Notes on an antibody Fv designed against an MTH865 family protein

Target, an MTH865 family protein from Euryarchaeota: MGNIEEELREQFFEAFSPATYPISNQMDLVPTLPNGMSTRFESGDFSMTVIELSMRLSDKQDFPYETVEDLIEDLIDGMKEKGII

Starting Fv, numbered sequentially along each chain: VH: EVQLQESGPSLVKPSQTLSLTCSVTGDSSNILLWSWIRKFPGNKLEYMGYIYFDGETNYHPSLKSRISITRDTSKNQYYLQLNSVTTEDTATYYCASGDGGVWGAGTTVTVSS VL: DIVLTQSPATLSVTPGDSVSLSCRASQSVGDSLHWYQQKSHESPRLLIKYATTLVSGIPSRFSGSGSGTDFTLSINSVETEDFGMYFCQQDHNGKYTFGGGTKLEIK

In silico complex, binder last:
């Protein structure tokens, strides 16, 4: 059960750590994604694309982000708040 | 507050290209993708396709050979082109934000000789 | 393609009745199912997002339920302004489709 969060944090780190920080919007992340906004994150029954996450969490992101860790923490917090994980 | 407005011809002849513009005003910085939808006579909706802020597009398979969605970011405008129209393309055309929260008023296009 | 089948096609009711509208997906869409209302001469209006979440500003008599393949929009005590078309729409995996619609009309 807690394994989903750990797996997603790893995937987010791999996907978003190559970006140049600070990032000021979602466009700064796209060049590093394997399939752009259609890049998919999966753990067990969880499966969502960047498009789906971006739309679901649009009110929970607070750009700019100074580090990949700050971005990931807000993503995870937003997902918990929305009941996605 | 975001507002969308469709513009273009109301009458197009068969075999021509239908070209529509969606003009966006207000703060659209949180809108990640932009959609074109049409409503046929008989109240059936068809999702035609979308363009994402990175330029990636996705089209309904039945339209893929005829449709093009593009954007001019400097004008905050989104464009629909539908080639080789027939009378079956007669519909009201809408642009909308991808989350479905904001829609234009729609523009009715008749395809007729 | 994921096909959304809405039933009934037409629902005739008297104001004050409570009703349920069905949307069935041809394969699982998780909770990526949304409900729209479209009145005559108006643009579609989003009512429910992600199966169950009521959109801000939509009256609480509207509610959504279901997940996977079977979804329901419920209207508790229909009001005269509620008559019109209702559509479900899914966006699972970034693929967008609409159901065929249910017409809610006055009896």
């Amino acid at each position: 059960m807690g394994n989903i969060e750990e797996e997603l944090r790893e995937q987010f780190f791999e996907a978003f750590s190559p970006a140049t920080y600070p990032i000021s919007n979602q466009m700064d992340l796209v060049p590093t994604l394997p399939n752009g906004m259609s890049t998919r994150f999966e753990s067990g029954d969880f499966s969502m694309t960047v498009i789906e996450l971006s739309m679901r969490l649009s009110d929970k992101q607070d750009f700019p982000y100074e580090t990949v860790e700050d971005l990931i923490e807000d993503l995870i917090d937003g997902m918990k708040e929305k009941g996605i994980i | 507050e975001v507002q969308l407005q469709e513009s273009g011809p109301s009458l197009v002849k068969p075999s021509q290209t239908l070209s529509l513009t969606c003009s966006v005003t207000g703060d659209s910085s949180n809108i990640l993708l932009w959609s074109w939808i049409r409503k046929f006579p008989g109240n059936k909706l068809e999702y035609m396709g979308y363009i994402y802020f990175d330029g990636e597009t996705n089209y309904h398979p039945s339209l893929k050979s005829r449709i093009s969605i593009t954007r001019d970011t400097s004008k905050n405008q989104y464009y629909l082109q539908l080639n080789s129209v027939t009378t079956e393309d007669t519909a009201t055309y809408y642009c909308a934000s991808g989350d479905g929260g904001v829609w234009g008023a729609g523009t009715t296009v008749t395809v007729s000789s | 393609d994921i096909v959304l089948t809405q039933s009934p096609a037409t629902l005739s009711v008297t104001p004050g009745d409570s009703v349920s509208l069905s949307c069935r997906a041809s394969q699982s869409v998780g909770d990526s199912l949304h409900w729209y209302q479209q009145k005559s001469h108006e643009s579609p209006r989003l009512l429910i997002k992600y199966a169950t979440t009521l959109v801000s500003g939509i009256p609480s008599r509207f509610s959504g339920s279901g997940s996977g393949t079977d979804f329901t929009l419920s209207i508790n005590s229909v009001e005269t302004e509620d008559f019109g078309m209702y559509f479900c729409q899914q966006d699972h995996n970034g693929k967008y489709t609409f159901g065929g619609g249910t017409k809610l009309e006055i009896k």

All structures and binding effects here were computed rather than measured, and may be mistaken.

Step 1 was VH p.Leu33Met/p.Phe53Lys, which our model suggested hindered recognition of the target. VH Leu33 had rested against target Met55, and VH Phe53 against target Gln26, Met27, Val30 and Met37. The variant could not be placed reliably on the target, so there were no new contacts to explain the result. The starting Fv remained the working design.

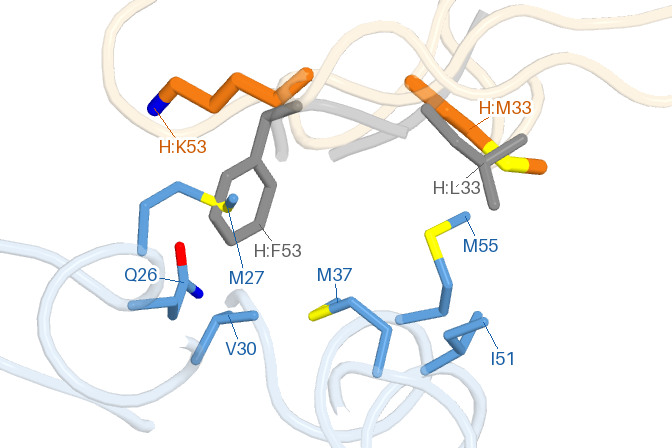
VH p.Leu33Met/p.Phe53Lys near target Met27, Val30, Met37 and Met55, with old side chains in gray, new ones in orange and target residues in blue. Throughout, dashed lines are the polar contacts of just the one model drawn; the description keeps to bonds found in a majority of the models.

In step 2, if VH p.Tyr52Leu/p.Phe53Lys was made, the binder was predicted to bind about equally well. VH Leu52 covered target Met37 and Ile51 as the tyrosine had, suggesting that a ring was not essential there. VH Lys53 kept only target Met27 of the phenylalanine's partners, while VL Asn93 gained packing against target Arg40. Neither swap was kept.

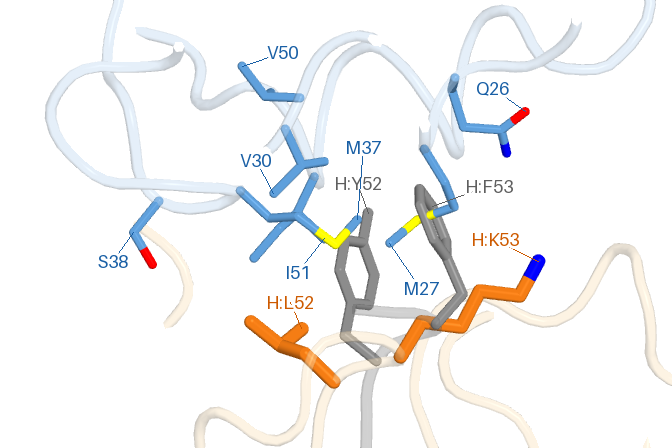
VH p.Tyr52Leu/p.Phe53Lys beside target Gln26, Met27, Val30, Met37 and Ile51.

In step 3, the VH p.Tyr52Leu/p.Glu56Asn variant's affinity was estimated to be higher than the working design's. Both swaps lay in CDR-H2. VH Leu52 held target Ile51 but not Met37, and VH Asn56 gave up the glutamate's hydrogen bond to target Ser38 without finding a lasting partner. These losses did not explain the gain. Removing a negative charge near an acidic target may have helped, but neither swap was tested alone. Both were carried forward.

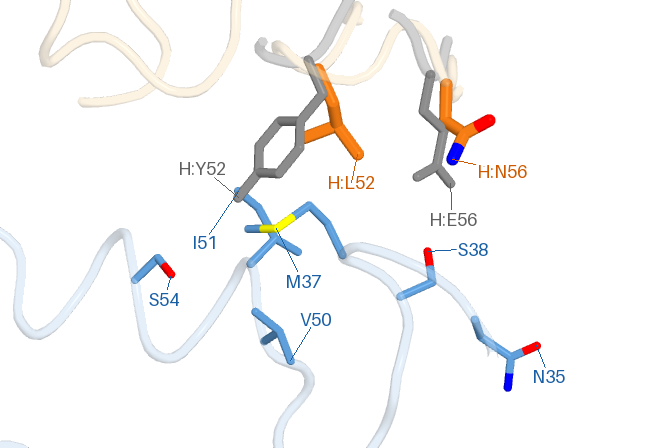
VH p.Tyr52Leu/p.Glu56Asn with target Met37, Ser38 and Ile51.

For step 4's variant, VL p.Gly94Leu, we expected binding to be stronger than the working design's. The glycine, in CDR-L3, had only grazed target Glu52, whereas leucine lay against both target Ile51 and Glu52. Packing on target Met55 passed from VH Leu32 to VH Leu33, and VL Asn93 lost a backbone hydrogen bond to target Glu52. Covering this stretch of helix with a nonpolar side chain probably outweighed the lost bond. The swap joined the working design.

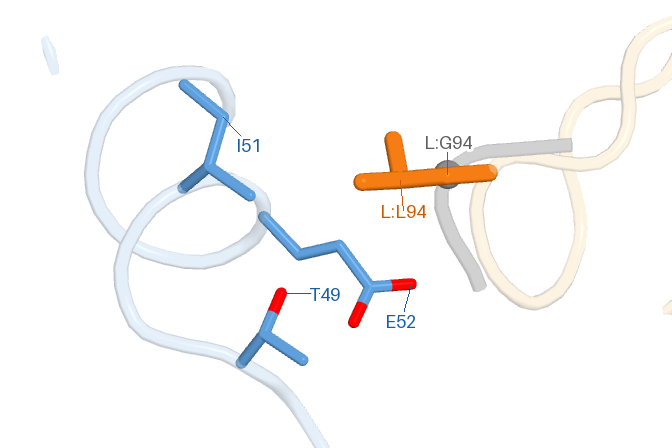
VL p.Gly94Leu next to target Thr49, Ile51 and Glu52.

Step 5 brought VL p.Tyr50Val/p.Tyr96Ser, and the model pointed to poorer recognition. VL Tyr50, in CDR-L2, had leaned on target Arg56, where a ring can favorably meet the flat, charged guanidinium group. Valine touched target Asp59 instead, to which VL Thr53 gained a hydrogen bond. VL Ser96 lost the tyrosine's faint contact with target Met55, and VH Leu33 also left that methionine. Either swap could have been responsible, and both were dropped.

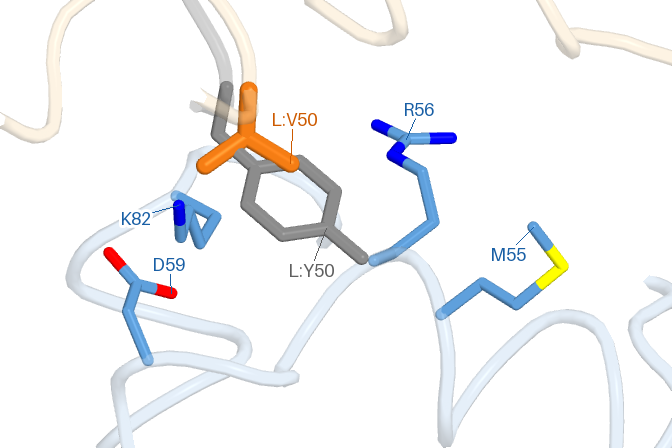
VL p.Tyr50Val near target Met55, Arg56 and Asp59, with the old binder laid onto the new pose.

In step 6, with VL p.Tyr50Gln/p.Leu94Asp in place, the binder was predicted to bind far worse. VL Gln50 traded ring packing for hydrogen bonds to target Lys82 and the backbone of target Arg56, and VL Ser32 and VL His92 also bonded to that arginine. VL Asp94, however, lost target Ile51 and only brushed Glu52, while VH Leu33 left target Met55. The added bonds apparently could not offset the lost packing and an acid placed near a glutamate. The working design stood.

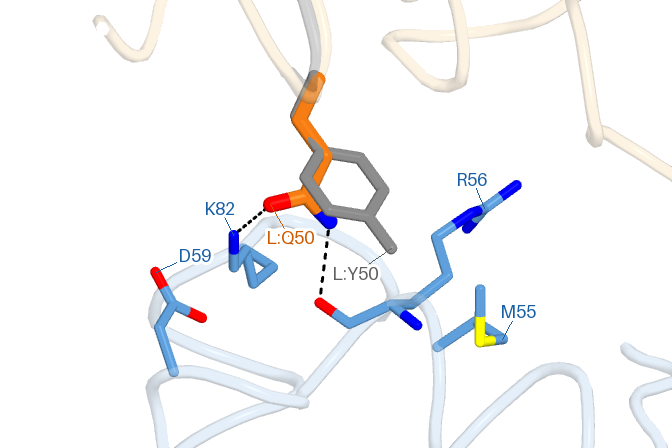
VL p.Tyr50Gln near target Arg56, Asp59 and Lys82, with the old binder overlaid on the new pose.

In step 7, the affinity of VL p.Tyr50Arg was estimated to be lower than the working design's. The tyrosine's packing on target Arg56 disappeared, and the new positive charge sat close to target Lys82. VH Leu33 also lost target Met55, and VH Phe53 lost target Met37. This lone swap favored tyrosine at the site, plausibly through both packing and the absence of repulsion, so tyrosine stayed.

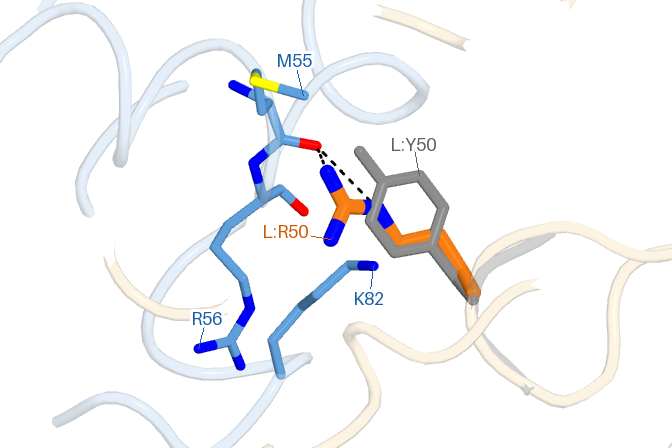
VL p.Tyr50Arg with target Met55, Arg56 and Lys82, the old binder superimposed on the new pose.

For VL p.Tyr50Leu/p.Leu94Asp, in step 8, we expected much weaker binding than the working design's. VL Leu50 still reached target Arg56, but VL Asp94 again gave up the packing on target Ile51 and Glu52, and VH Leu33 lost target Met55. Both large drops so far shared the aspartate, making it the likelier cause, although both also removed VL Tyr50. The pair was discarded.

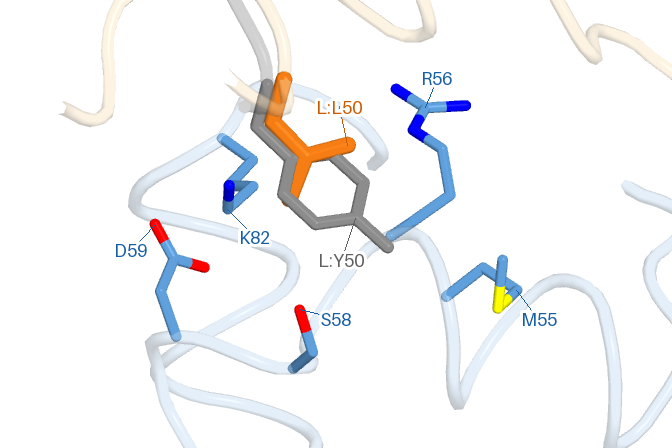
VL p.Tyr50Leu beside target Arg56, Ser58 and Asp59, with the old binder laid onto the new pose.

Step 9 was VH p.Ser29Arg/p.Asp99Tyr, which the model suggested impaired recognition. VH Ser29 had no stable partner, and arginine there only skimmed target Met27. In CDR-H3, VH Tyr99 settled on target Met55, which the aspartate had hardly reached, while VH Leu33 lost it. The ring may simply have displaced an existing contact. Neither swap was retained.

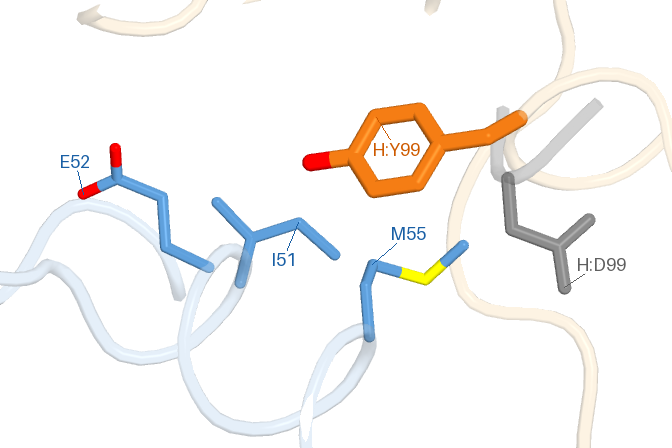
VH p.Asp99Tyr with target Ile51, Glu52 and Met55.

In step 10, if VH p.Leu33Phe/p.Leu52Tyr was made, the binder was predicted to bind worse. VH Phe33 kept target Met55 and added Ile51, while the restored VH Tyr52 kept target Ile51 and added Met37. Added contacts did not account for a decline, though two rings may have crowded the same isoleucine. Both leucines stayed.

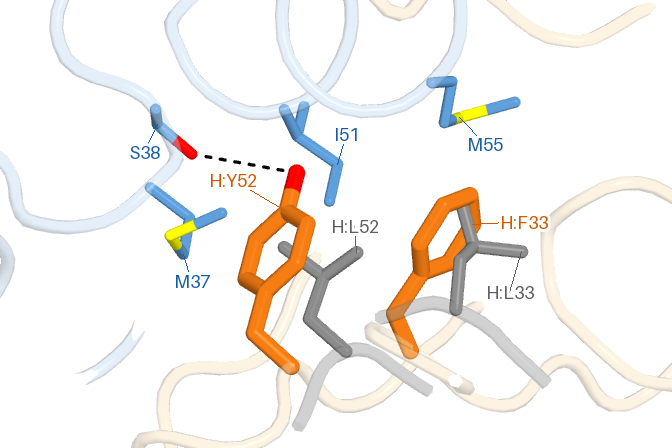
VH p.Leu33Phe/p.Leu52Tyr around target Met37, Ile51 and Met55.

Step 11 combined VH p.Asp54Ser/VL p.Tyr96His, and the estimated affinity fell below the working design's. VH Asp54 had packed against target Met37, whereas serine only grazed target Met27 and Met37. VL His96 lost the tyrosine's light touch on target Met55. VL Asn93 regained its backbone hydrogen bond to target Glu52, but thinner contact with the methionines may have mattered more. The swaps were set aside.

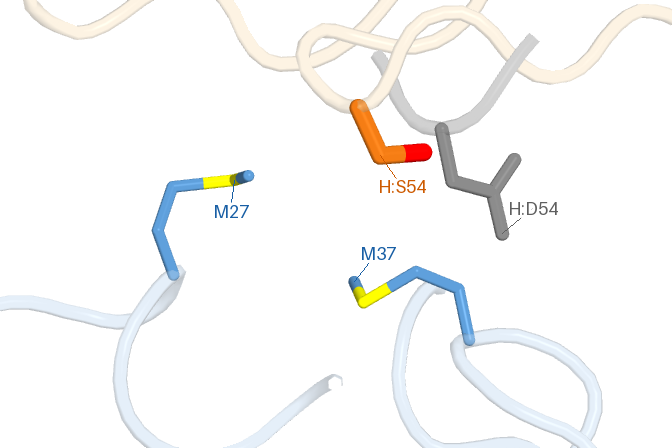
VH p.Asp54Ser beside target Met27 and Met37.

For VH p.Leu32Tyr, in step 12, we expected binding on par with the working design's. This CDR-H1 leucine had touched target Gln26, Met37 and Ile51. Tyrosine gave up target Met37, kept the other two, added Ser54 and Met55, and hydrogen bonded to target Gln61. The wider reach seemed to be an even trade, and leucine was retained.

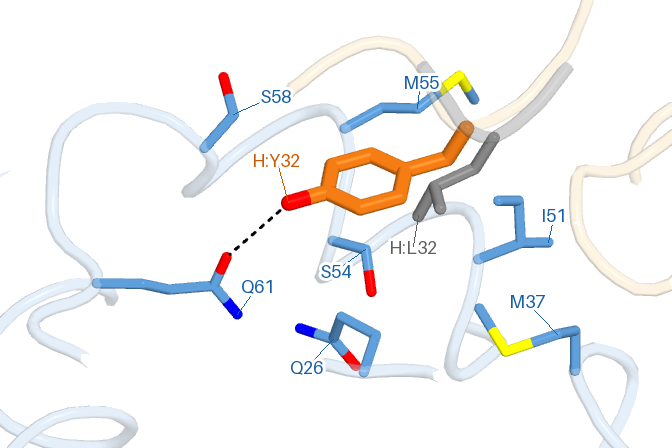
VH p.Leu32Tyr among target Gln26, Met37, Ile51, Ser54, Met55 and Gln61.

Step 13 introduced VL p.Leu94Asn/p.Tyr96Ser, and our model suggested that recognition suffered. Neither new side chain held on to the target, so the leucine's packing on target Ile51 and Glu52 and the tyrosine's slight contact with target Met55 were gone. VH Leu32 lost target Ile51 and VH Leu33 lost target Met55, though VH Leu52 gained target Met37. Even an uncharged polar residue seemed a poor substitute for VL Leu94, but the second swap clouded that reading. Both were dropped.

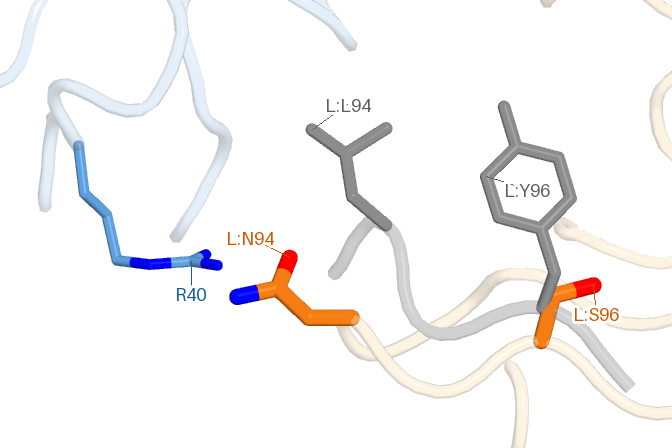
VL p.Leu94Asn/p.Tyr96Ser and target Arg40, with the old binder overlaid on the new pose.

In step 14, with VH p.Leu33Phe/p.Leu52Ile made, the binder was predicted to bind less well. As in step 10, VH Phe33 added target Ile51 to Met55, and VH position 52 added target Met37 to Ile51. Two declines with different partner swaps hinted that phenylalanine was too bulky here, without isolating it. The working design was unchanged.

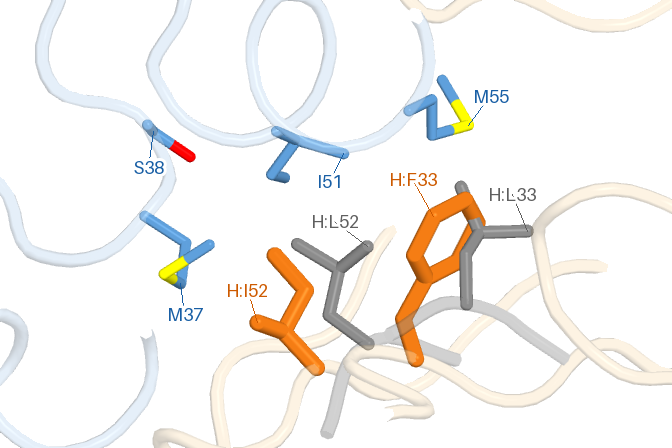
VH p.Leu33Phe/p.Leu52Ile near target Met37, Ile51 and Met55.

In step 15, the VH p.Leu33Met/p.Phe53Arg variant's affinity was estimated to be far higher than the working design's. VH Met33 kept the contact with target Met55. VH Arg53 lay along target Met27 and Met37 but released Val30, which VH Asp54 picked up, and VH Leu52 gained target Met37. Flexible side chains may have let the loops settle more closely, and arginine's charge may have suited the acidic target, though no salt bridge appeared. Step 1 had paired the same methionine with lysine in a different background, so the benefit seemed to depend on arginine, the earlier swaps or their combination. Both swaps were carried forward.

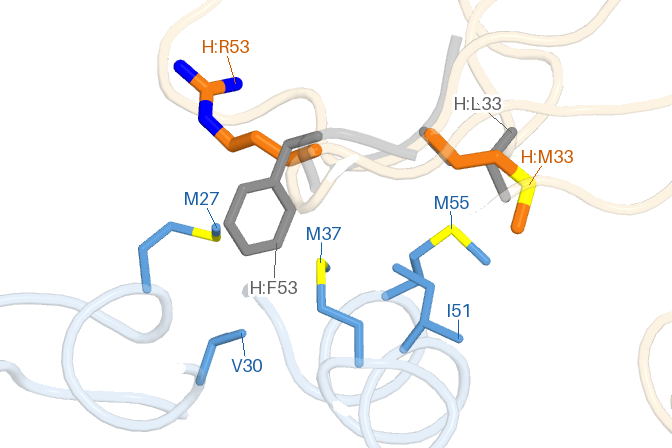
VH p.Leu33Met/p.Phe53Arg with target Met27, Val30, Met37 and Met55.

For VH p.Leu52Val/VL p.Leu94Tyr, in step 16, we expected binding far weaker than the working design's. VH Leu52 had covered target Met37 and Ile51, and VL Leu94 had rested on target Glu52. No dependable arrangement emerged for the variant, leaving open whether valine was too short or tyrosine too large. Neither was kept.

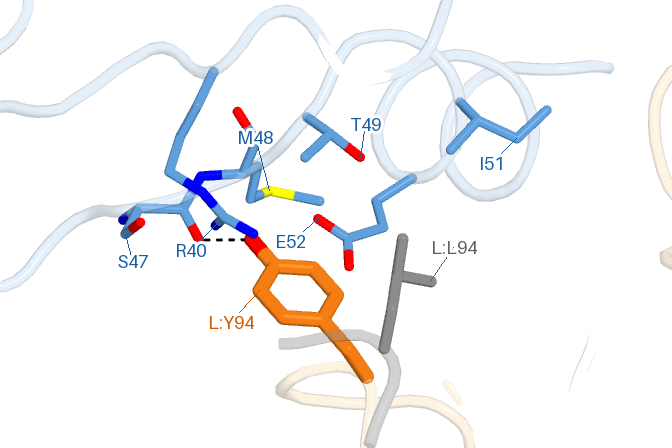
VL p.Leu94Tyr near target Arg40, Thr49, Ile51 and Glu52.

The best design overall came from step 15 and was predicted to bind far better than the start, with a confidently modelled interface. It carried VH p.Leu33Met/p.Tyr52Leu/p.Phe53Arg/p.Glu56Asn and VL p.Gly94Leu.

Final sequence: VH: EVQLQESGPSLVKPSQTLSLTCSVTGDSSNILMWSWIRKFPGNKLEYMGYILRDGNTNYHPSLKSRISITRDTSKNQYYLQLNSVTTEDTATYYCASGDGGVWGAGTTVTVSS VL: DIVLTQSPATLSVTPGDSVSLSCRASQSVGDSLHWYQQKSHESPRLLIKYATTLVSGIPSRFSGSGSGTDFTLSINSVETEDFGMYFCQQDHNLKYTFGGGTKLEIK

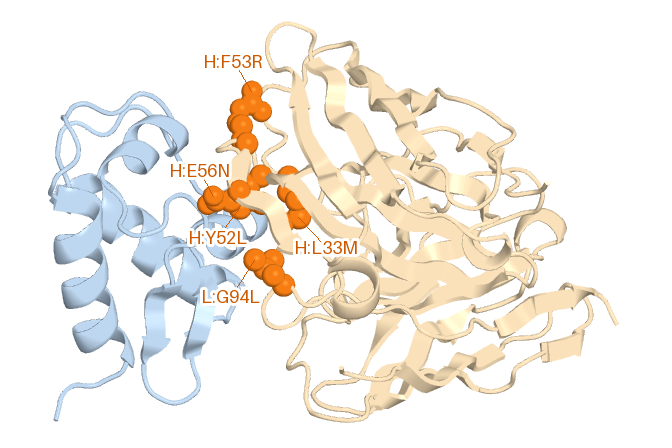
The whole final complex, with the target in pale blue, the binder in pale orange and side chains that differ from the start as orange spheres.

The predictions favored a binder that covered target Met27, Met37, Ile51 and Met55 with aliphatic or flexible side chains: leucine at VH 32 and 52, and methionine at VH 33 together with arginine at VH 53. Tyrosine was tolerated at VH 32, and neutral asparagine at VH 56 was favored alongside VH Leu52. VH Asp54 completed this patch, touching target Val30 and Met37 and hydrogen bonding to the latter's backbone. In VL, the predictions favored Leu94 against the helix at target Glu52, and the ring of VL Tyr50 on target Arg56, which also formed a salt bridge with the never-varied VL Asp31.

They disfavored arginine at VL 50 and, on the evidence of paired swaps only, aspartate, asparagine or tyrosine at VL 94, phenylalanine at VH 33, and replacement of VL Tyr96. Extra hydrogen bonds or larger rings did not reliably raise predicted affinity, particularly where existing packing was lost.